The target is a lipocalin-like domain-containing protein from Hyphomicrobiales.

Target sequence: MKSIRVVVALAAGLLSTAAAHAGGVPDLTGTWKLADQAFAASRVGSGNKYFGTLPKPAFGTPDQAFVYTIDKQDGRAFYGTATGPNGKSEVEVGVVRFDNNTFLMSSDSGTVQGRILGKKKIEICWTDALPSWNAVSCGLYKKVK

Starting antibody Fv, numbered sequentially along each chain: VH: EVKLLESGPGLVAPSESLSITCTISGFSLTKNHVSWIRQPPGKGLEWLGVIWSDGDTDFNSLFKSRLSITRDNSKSQVFLEMDSLQTDDTAMYYCAKEEGLIPFAYWGQGTSVTVSS VL: EIVMTQSPKFMSTSIGDRVNITCKATQNVFSFVTWYQQKPGQSPQALIFLVSKRNTGVPARFTGSGSGTDFTLTINNVKSEDLADYFCLQDQGDTETFGSGTKLEIK

Backbone model:
Amino acid sequence: MKSIRVVVALAAGLLSTAAAHAGGVPDLTGTWKLADQAFAASRVGSGNKYFGTLPKPAFGTPDQAFVYTIDKQDGRAFYGTATGPNGKSEVEVGVVRFDNNTFLMSSDSGTVQGRILGKKKIEICWTDALPSWNAVSCGLYKKVK
Amino acid sequence: EVKLLESGPGLVAPSESLSITCTISGFSLTKNHVSWIRQPPGKGLEWLGVIWSDGDTDFNSLFKSRLSITRDNSKSQVFLEMDSLQTDDTAMYYCAKEEGLIPFAYWGQGTSVTVSS
Amino acid sequence: EIVMTQSPKFMSTSIGDRVNITCKATQNVFSFVTWYQQKPGQSPQALIFLVSKRNTGVPARFTGSGSGTDFTLTINNVKSEDLADYFCLQDQGDTETFGSGTKLEIK
Repeated sequence: MKSIRVVVALAAGLLSTAAAHAGGVPDLTGTWKLADQAFAASRVGSGNKYFGTLPKPAFGTPDQAFVYTIDKQDGRAFYGTATGPNGKSEVEVGVVRFDNNTFLMSSDSGTVQGRILGKKKIEICWTDALPSWNAVSCGLYKKVK
Repeated sequence: EVKLLESGPGLVAPSESLSITCTISGFSLTKNHVSWIRQPPGKGLEWLGVIWSDGDTDFNSLFKSRLSITRDNSKSQVFLEMDSLQTDDTAMYYCAKEEGLIPFAYWGQGTSVTVSS
Repeated sequence: EIVMTQSPKFMSTSIGDRVNITCKATQNVFSFVTWYQQKPGQSPQALIFLVSKRNTGVPARFTGSGSGTDFTLTINNVKSEDLADYFCLQDQGDTETFGSGTKLEIK
């Protein structure tokens, strides 16, 4: 049932804010290509399968070949893959949050907090925290398919 | 090869409606978005609206009450309709398509519309 | 709605000069800014996308910079073929906004 309490915000001005998200659950299926990214990591020598050895805490603009492909969405739940610049990939599972404006994802390489900027634009902020390293990235993604 | 071609009436009387057709080839309307942009003589570019791959639309708020964008996927055509034309709606009208990360990467040649009595 | 305030409206310059054209957005548009060139009698063509990335075939003398709300197109070593109108575009959300345009003339 459409039991989302969002229903609510309709009497005055506030309604227009709710309506800005086009009602219903946003559809995230498709292929999302990295357009821009901010990145920081804390460690040398361990990294993960996408980011190799870094000499020290490092800043940078990583390779723009990252792609998220969201294959299937059932209501708020969805799954797909993240593919890095080296061609390696991993499964991502996620949910659109009840605000219809943000989403979460999880994978072997950490967690994502996402924000929907529009039908073709999203932000993905990824965090990985392991004994071997800490890393954070916020990427802007554009739907290309 | 991606192509877009606008065709329209040329001359329209004030208070009448405008209908322009964008005929596309080399891509699918169900997998791409198509936007309409106009340019009054000697002036800048004005984005009018978009039809998304799923058929939903968004419009420039200044024109929203007078605009409709529809499509016929089987004919590879997108239609712009604008009501209540005035002389300041005289412009070159373009349709355009994104490519990868580039918005409006492909443009039609445009069709000139003059609103005059 | 996001407004793109573009300046200058008109610029007259000499071959070999350096030209800066600016756009300011009323709110954060992240990196979703594109610059277009429109030569007389032609449809616009994309020069620079995502603030600073040159489209295929665009000479290196065209560069873009900026972030957030403030963006600049720079034309180094201006050539006679650069006679055109220039426009910025933001496409951060579901609606798009062009800057008002800059007419560049070559003395």

All structures and outcomes here were computed, not measured, with each effect inferred by comparing predicted interfaces.

## Trial 1

With heavy-chain Leu101→Thr/Ile102→Val and light-chain Ser31→Gln, the predicted interaction was greatly weakened. In the starting design, the initial incumbent, Leu101 lay against target Ala35 and Lys142, Ile102 grazed Lys142, and Ser31 hydrogen-bonded to target Asp36. The variant could not be placed reliably; threonine may have offered too little hydrophobic surface, or glutamine too much length.

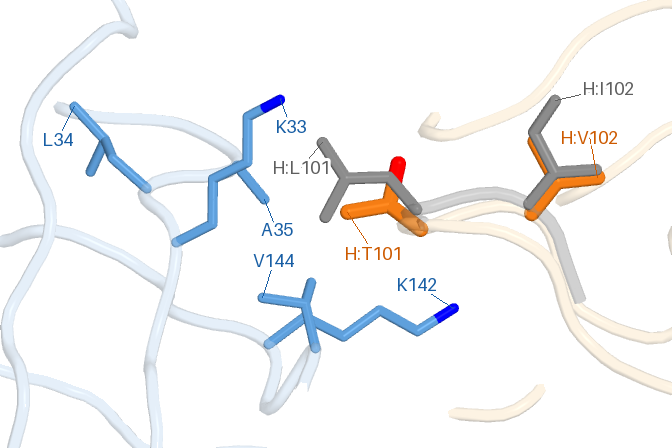
Heavy-chain Leu101→Thr/Ile102→Val on the incumbent's pose near target Ala35 and Lys142, with old side chains gray, new ones orange and target residues blue. The close-ups each come from a single predicted structure, whose polar contacts are dashed; only those that persist from model to model count as bonds in the text.

## Trial 2

The light-chain Phe32→Arg/Asp94→Glu form was predicted to perform far worse than the incumbent. Phe32 had rested on target Lys121 and Leu140, while Asp94 hydrogen-bonded to the backbone of target Lys119. No convincing pose emerged, plausibly because arginine brought positive charge to a lysine-rich surface, though the longer glutamate could also have interfered.

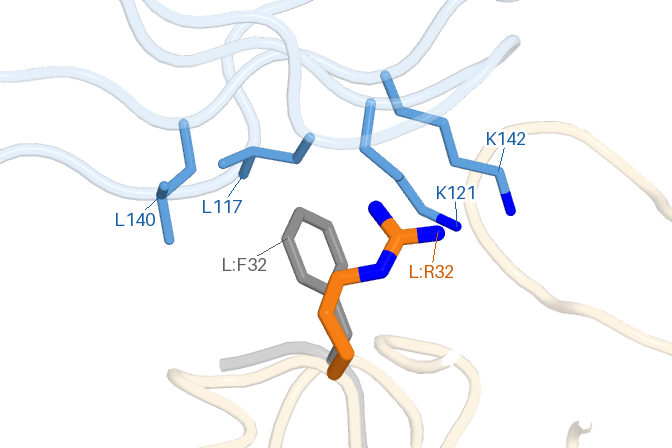
Light-chain Phe32→Arg on the incumbent's pose, with target Leu117, Lys121, Leu140 and Lys142.

## Trial 3

Between the incumbent and the variant carrying heavy-chain Ile102→Glu and light-chain Ser31→Tyr/Leu50→Thr, the prediction strongly favored the incumbent. Leu50 had covered target Ala35, next to Ser31's contact with Asp36. The new arrangement was uncertain, but a bulky tyrosine and a shorter, more polar threonine may have fitted that patch poorly.

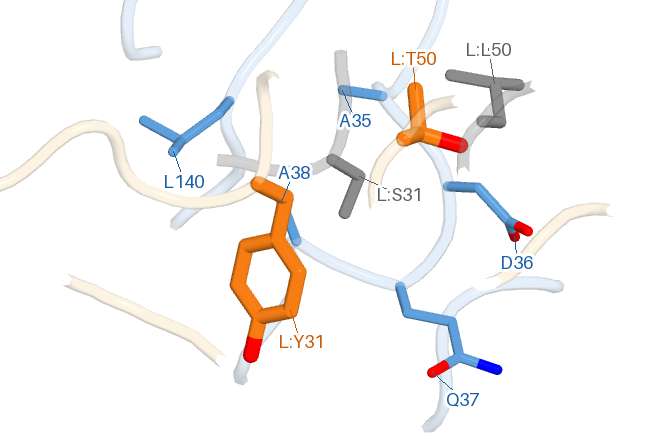
Light-chain Ser31→Tyr/Leu50→Thr near target Ala35, Asp36 and Ala38.

## Trial 4

Heavy-chain Glu98→Ile with light-chain Asp91→Phe was predicted to be highly detrimental. Glu98 had no persistent target contact, whereas Asp91 held target Lys121 through both a salt bridge and a backbone hydrogen bond. Phenylalanine cannot form that salt bridge, making it the likelier cause, although the model settled on no pose.

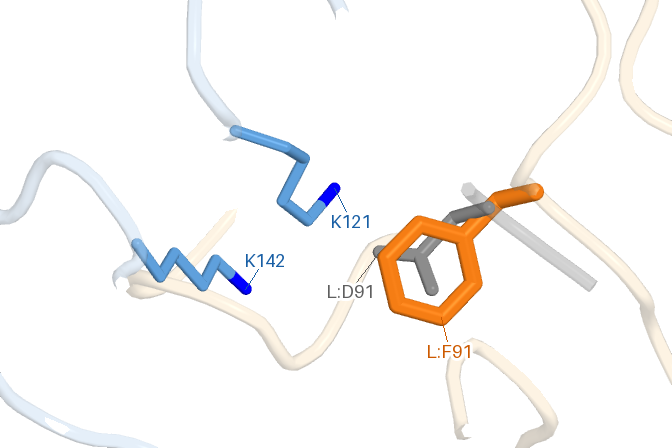
Light-chain Asp91→Phe on the incumbent's pose, beside target Lys121 and Lys142.

## Trial 5

Given heavy-chain Ile102→Met and light-chain Phe32→Thr/Asp91→Ser, the antibody was expected to bind much less strongly. Ile102 had been peripheral, but the light-chain substitutions removed both the ring and the carboxylate that met target Lys121. Small hydroxyl side chains probably replaced neither, and the docking became unreliable.

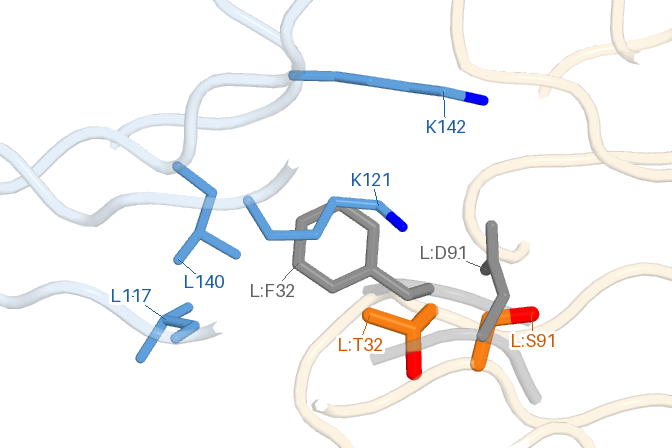
Light-chain Phe32→Thr/Asp91→Ser on the incumbent's pose, with target Lys121, Leu140 and Lys142.

## Trial 6

Light-chain Phe30→Pro/Phe32→Asn/Lys53→His sharply diminished predicted binding. Phe30 had lain across target Arg115, Leu117 and Leu140, sharing Leu140 with Phe32, while Lys53 only brushed target Ala35 and Gln64. Removing both rings presumably left the leucines poorly covered, and proline may have distorted the loop, but there was no trustworthy pose to inspect.

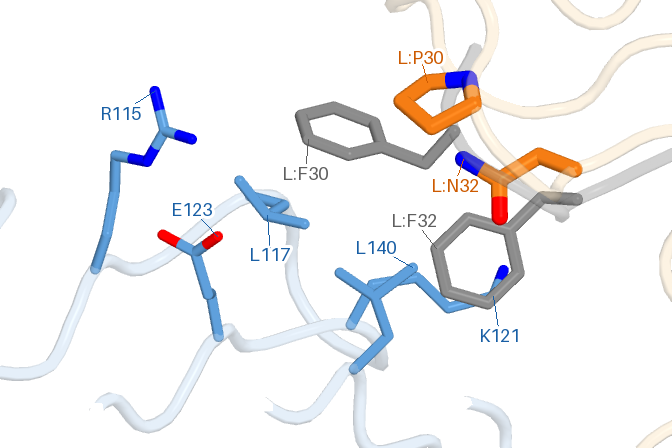
Light-chain Phe30→Pro/Phe32→Asn on the incumbent's pose, near target Arg115, Leu117, Lys121 and Leu140.

## Trial 7

In the variant with heavy-chain His33→Phe/Leu101→Phe and light-chain Phe32→Ser, the modelled interaction was weakened. The antibody adopted a different pose. Phe101 kept leucine's neighbors, target Ala35 and Lys142, and also reached Lys121, Leu140 and Tyr141, its backbone hydrogen bond moving from Lys142 to Lys121. Ser32 bonded to the target Leu117 backbone, and position 33 stayed out of steady contact. The new ring thus took over Phe32's partners, apparently without making up for the combined changes.

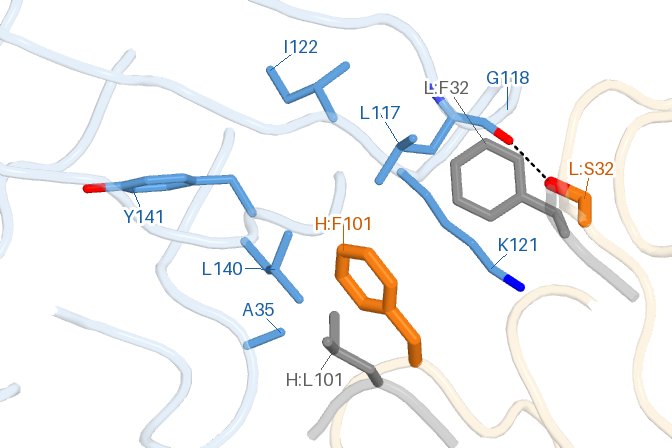
Heavy-chain Leu101→Phe and light-chain Phe32→Ser, with the old binder laid onto the new pose, near target Leu117, Lys121, Leu140 and Tyr141.

## Trial 8

The form with heavy-chain Asp58→Glu and light-chain Lys53→Tyr performed worse than the incumbent in the prediction. Although it kept the charge, Glu58 lost aspartate's salt bridge to target Lys119. Tyr53 exchanged faint contacts with target Ala35 and Gln64 for an equally faint one with Pro62. Neither formed a firm interaction, and the cost could not be assigned to either alone.

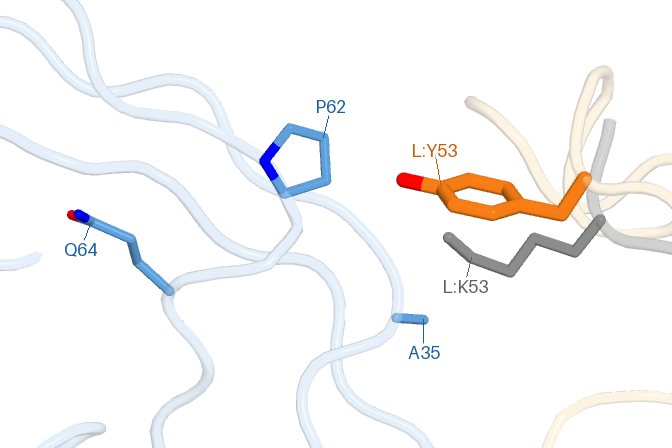
Light-chain Lys53→Tyr near target Ala35, Pro62 and Gln64.

## Trial 9

Set against the variant with heavy-chain Leu101→Ala and light-chain Phe32→Tyr, the incumbent was by far the better predicted binder. Alanine removed most of the side chain that met target Ala35 and Lys142, and tyrosine added a hydroxyl to the ring against Lys121 and Leu140. With the pose unresolved, either lost packing or an awkwardly buried hydroxyl could have been responsible.

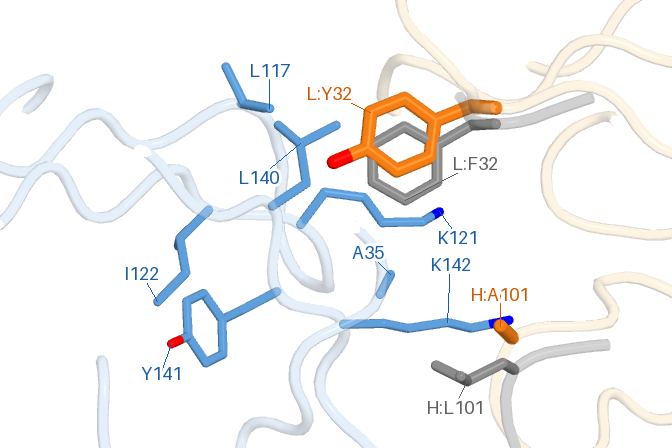
Heavy-chain Leu101→Ala and light-chain Phe32→Tyr on the incumbent's pose, with target Ala35, Lys121, Leu140 and Lys142.

## Trial 10

Heavy-chain Gly100→Ser with light-chain Phe30→Val was predicted to be detrimental. Gly100 had bonded to target Lys142 through its backbone, which serine could in principle still do. Valine was probably too small to span target Arg115, Leu117 and Leu140 as the ring had, though the variant's placement was too uncertain to confirm this.

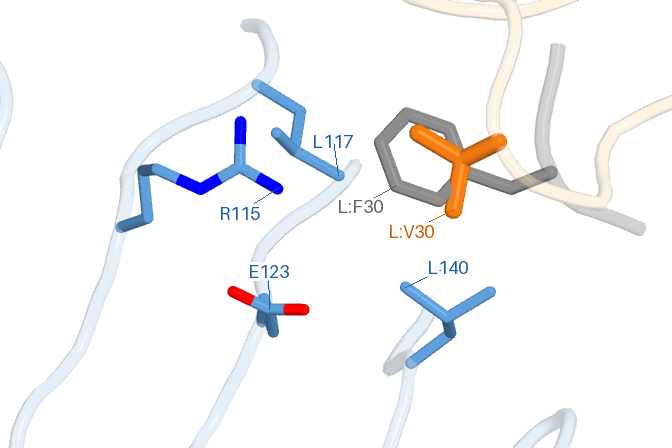
Light-chain Phe30→Val beside target Arg115, Leu117 and Leu140.

## Trial 11

With heavy-chain Asp56→Phe and light-chain Ser31→Tyr, the antibody was expected to bind far more weakly. Aromatic rings replaced a salt-bridge partner of target Lys119 and a compact hydrogen-bond partner of target Asp36, and no dependable complex resulted. Every enlargement of Ser31 had accompanied a large loss, hinting at limited room, but none was tested alone.

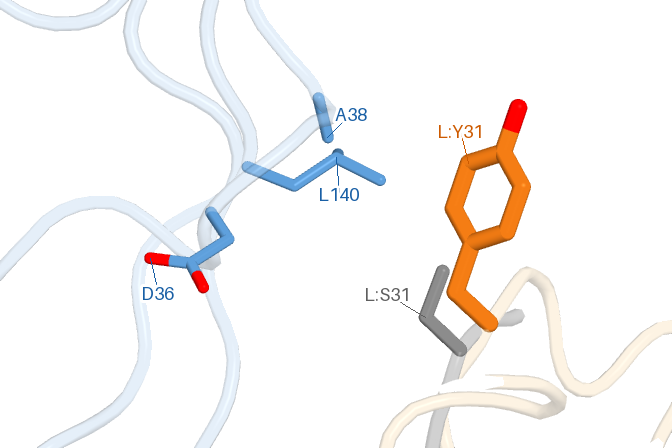
Light-chain Ser31→Tyr near target Asp36, Ala38 and Leu140.

## Trial 12

Heavy-chain Pro103→Tyr with light-chain Gln92→Leu greatly reduced predicted binding. Pro103 had only skimmed target Lys142, and Gln92 target Leu117 and Lys121, so lost contacts did not explain why the model found no clear pose. Replacing proline may have reshaped CDR-H3.

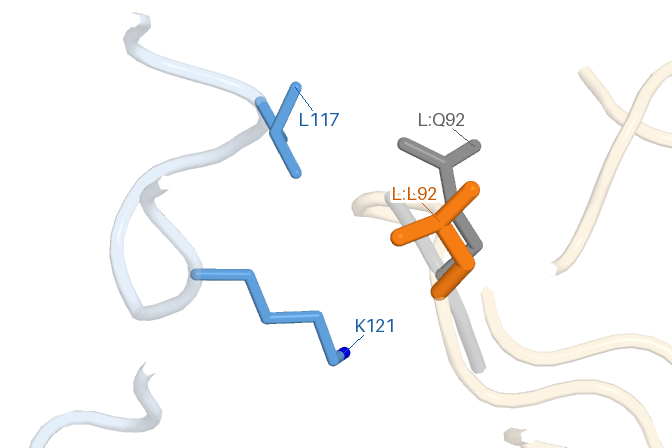
Light-chain Gln92→Leu beside target Leu117 and Lys121.

## Trial 13

In the heavy-chain Gly100→Glu/Phe104→Met variant, the predicted interaction was strengthened, and it became the incumbent. Glycine's backbone bond to target Lys142 gave way to a salt bridge from Glu100 to target Lys33, while position 104 remained without steady contact. Light-chain Asp91 also gained a salt bridge to Lys142, and light-chain Asp94 lost its packing against target Gly118. Adding an acid opposite this basic surface was the likeliest benefit, though Met104 may have helped indirectly.

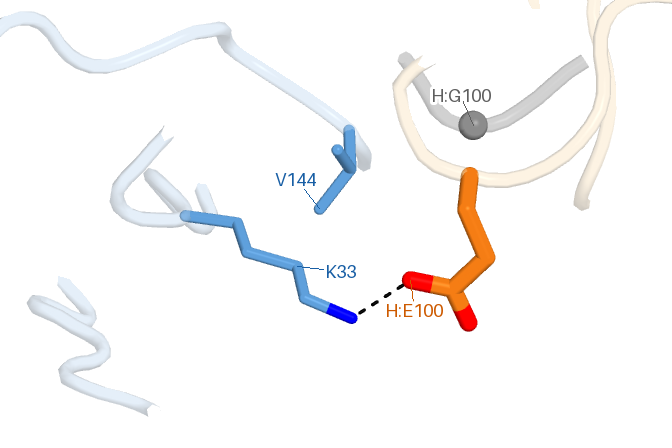
Heavy-chain Gly100→Glu with target Lys33 and Val144.

## Trial 14

The form with heavy-chain Glu98→Asp and light-chain Gln92→Ser was predicted to outperform the incumbent, and replaced it. Asp98 gave up a marginal contact with target Val144. Ser92 lost the hydrogen bond that glutamine had by then made to the target Leu117 backbone, retaining only light contact with Leu117 and Lys121. Heavy-chain Glu100 now leaned on Val144, but the contacts did not clearly account for the gain.

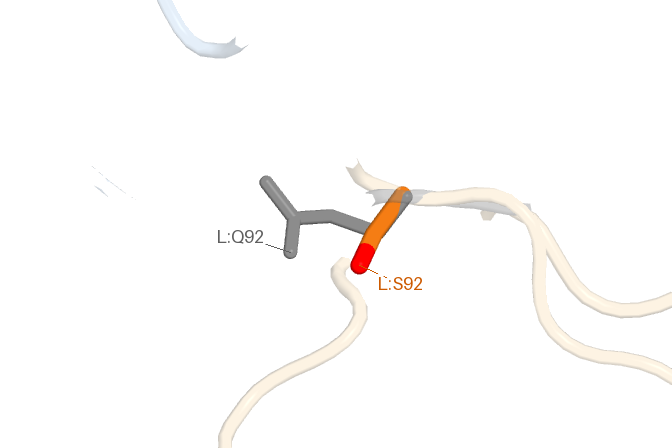
Light-chain Gln92→Ser, with the old binder laid onto the new pose and no target residue close enough to draw.

## Trial 15

Between the incumbent and the variant with heavy-chain Asp58→Ala and light-chain Val33→Leu/Lys53→Arg, the better predicted binder was the variant, which was carried forward. Lys53 had been paired with target Asp63; Arg53 instead formed a salt bridge to Asp36 and a hydrogen bond to the Ala35 backbone. A guanidinium group suits such double engagement and may have driven the gain. Ala58 gave up the salt bridge to target Lys119, evidently dispensable here, and position 33 had no steady contact before or after.

The pose shifted too. Heavy-chain Glu100 left target Val144 and gained a backbone hydrogen bond to Lys142, heavy-chain Leu101 lost its own, and light-chain Leu50 came off Ala35.

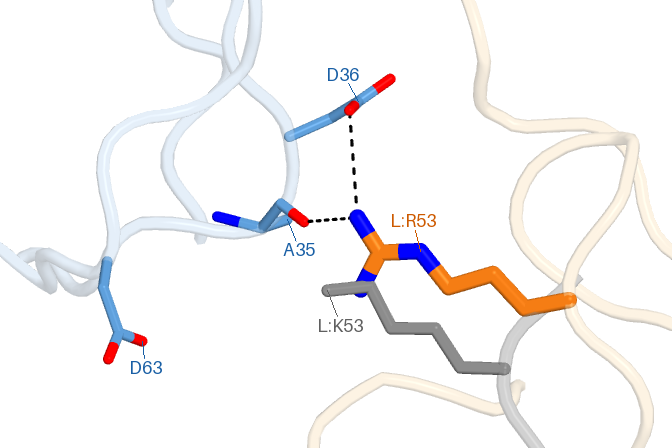
Light-chain Lys53→Arg with target Ala35, Asp36 and Asp63.

## Trial 16

Light-chain Phe30→Tyr/Asp91→Glu was predicted to be roughly neutral, and the incumbent stayed. Tyr30 kept target Leu117 and Leu140 but lost Arg115. Glu91 preserved both bonds to target Lys121 and reached Lys142, which Asp91 no longer bridged, while light-chain Gly93 gained a backbone hydrogen bond to Lys121. Keeping a ring and an acid seemed sufficient, although opposing effects could have cancelled.

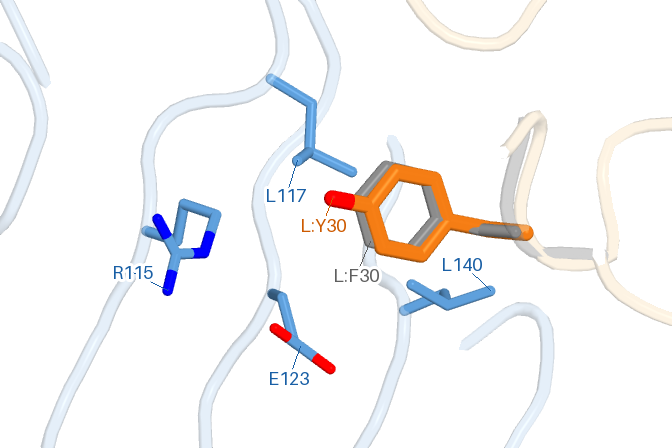
Light-chain Phe30→Tyr near target Arg115, Leu117 and Leu140.

## The resulting design

The best design came from trial 15, with a confidently modelled interface and far better predicted binding than the start. It carried heavy-chain Asp58→Ala/Glu98→Asp/Gly100→Glu/Phe104→Met and light-chain Val33→Leu/Lys53→Arg/Gln92→Ser.

Final sequence: VH: EVKLLESGPGLVAPSESLSITCTISGFSLTKNHVSWIRQPPGKGLEWLGVIWSDGDTAFNSLFKSRLSITRDNSKSQVFLEMDSLQTDDTAMYYCAKDEELIPMAYWGQGTSVTVSS VL: EIVMTQSPKFMSTSIGDRVNITCKATQNVFSFLTWYQQKPGQSPQALIFLVSRRNTGVPARFTGSGSGTDFTLTINNVKSEDLADYFCLQDSGDTETFGSGTKLEIK

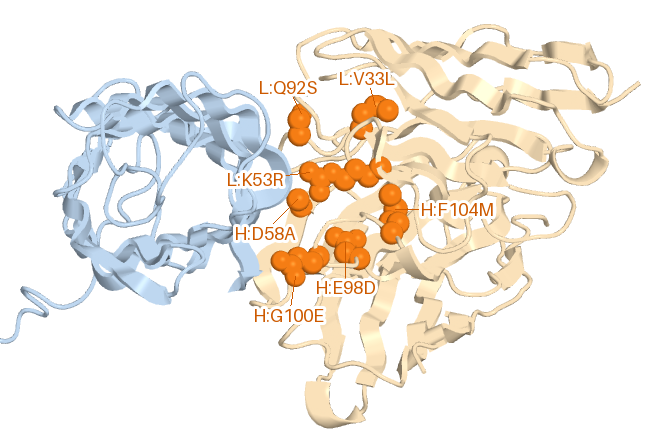
The whole final complex, with the target pale blue, the binder pale orange and side chains differing from the start as orange spheres.

The predictions favored acids facing the target's lysines: heavy-chain Glu100 at Lys33, heavy-chain Asp54 and Asp56 at Lys120 and Lys119, and aspartate or glutamate at light-chain 91 for Lys121. Heavy-chain Trp52 and light-chain Asp94 also lined the target's Lys119 loop. Target Asp36 called for different partners, a small light-chain Ser31 and a positively charged light-chain Arg53.

For the nonpolar contacts, the models preferred an aromatic ring at light-chain 30 over target Leu117 and Leu140, phenylalanine at light-chain 32 against Lys121 and Leu140, and leucine at heavy-chain 101 on Ala35. They disfavored shrinking these side chains, enlarging light-chain Ser31, replacing heavy-chain Pro103, or removing the acid at heavy-chain 56 or light-chain 91. Since substitutions always came in combination, these preferences remain inferences about the individual positions.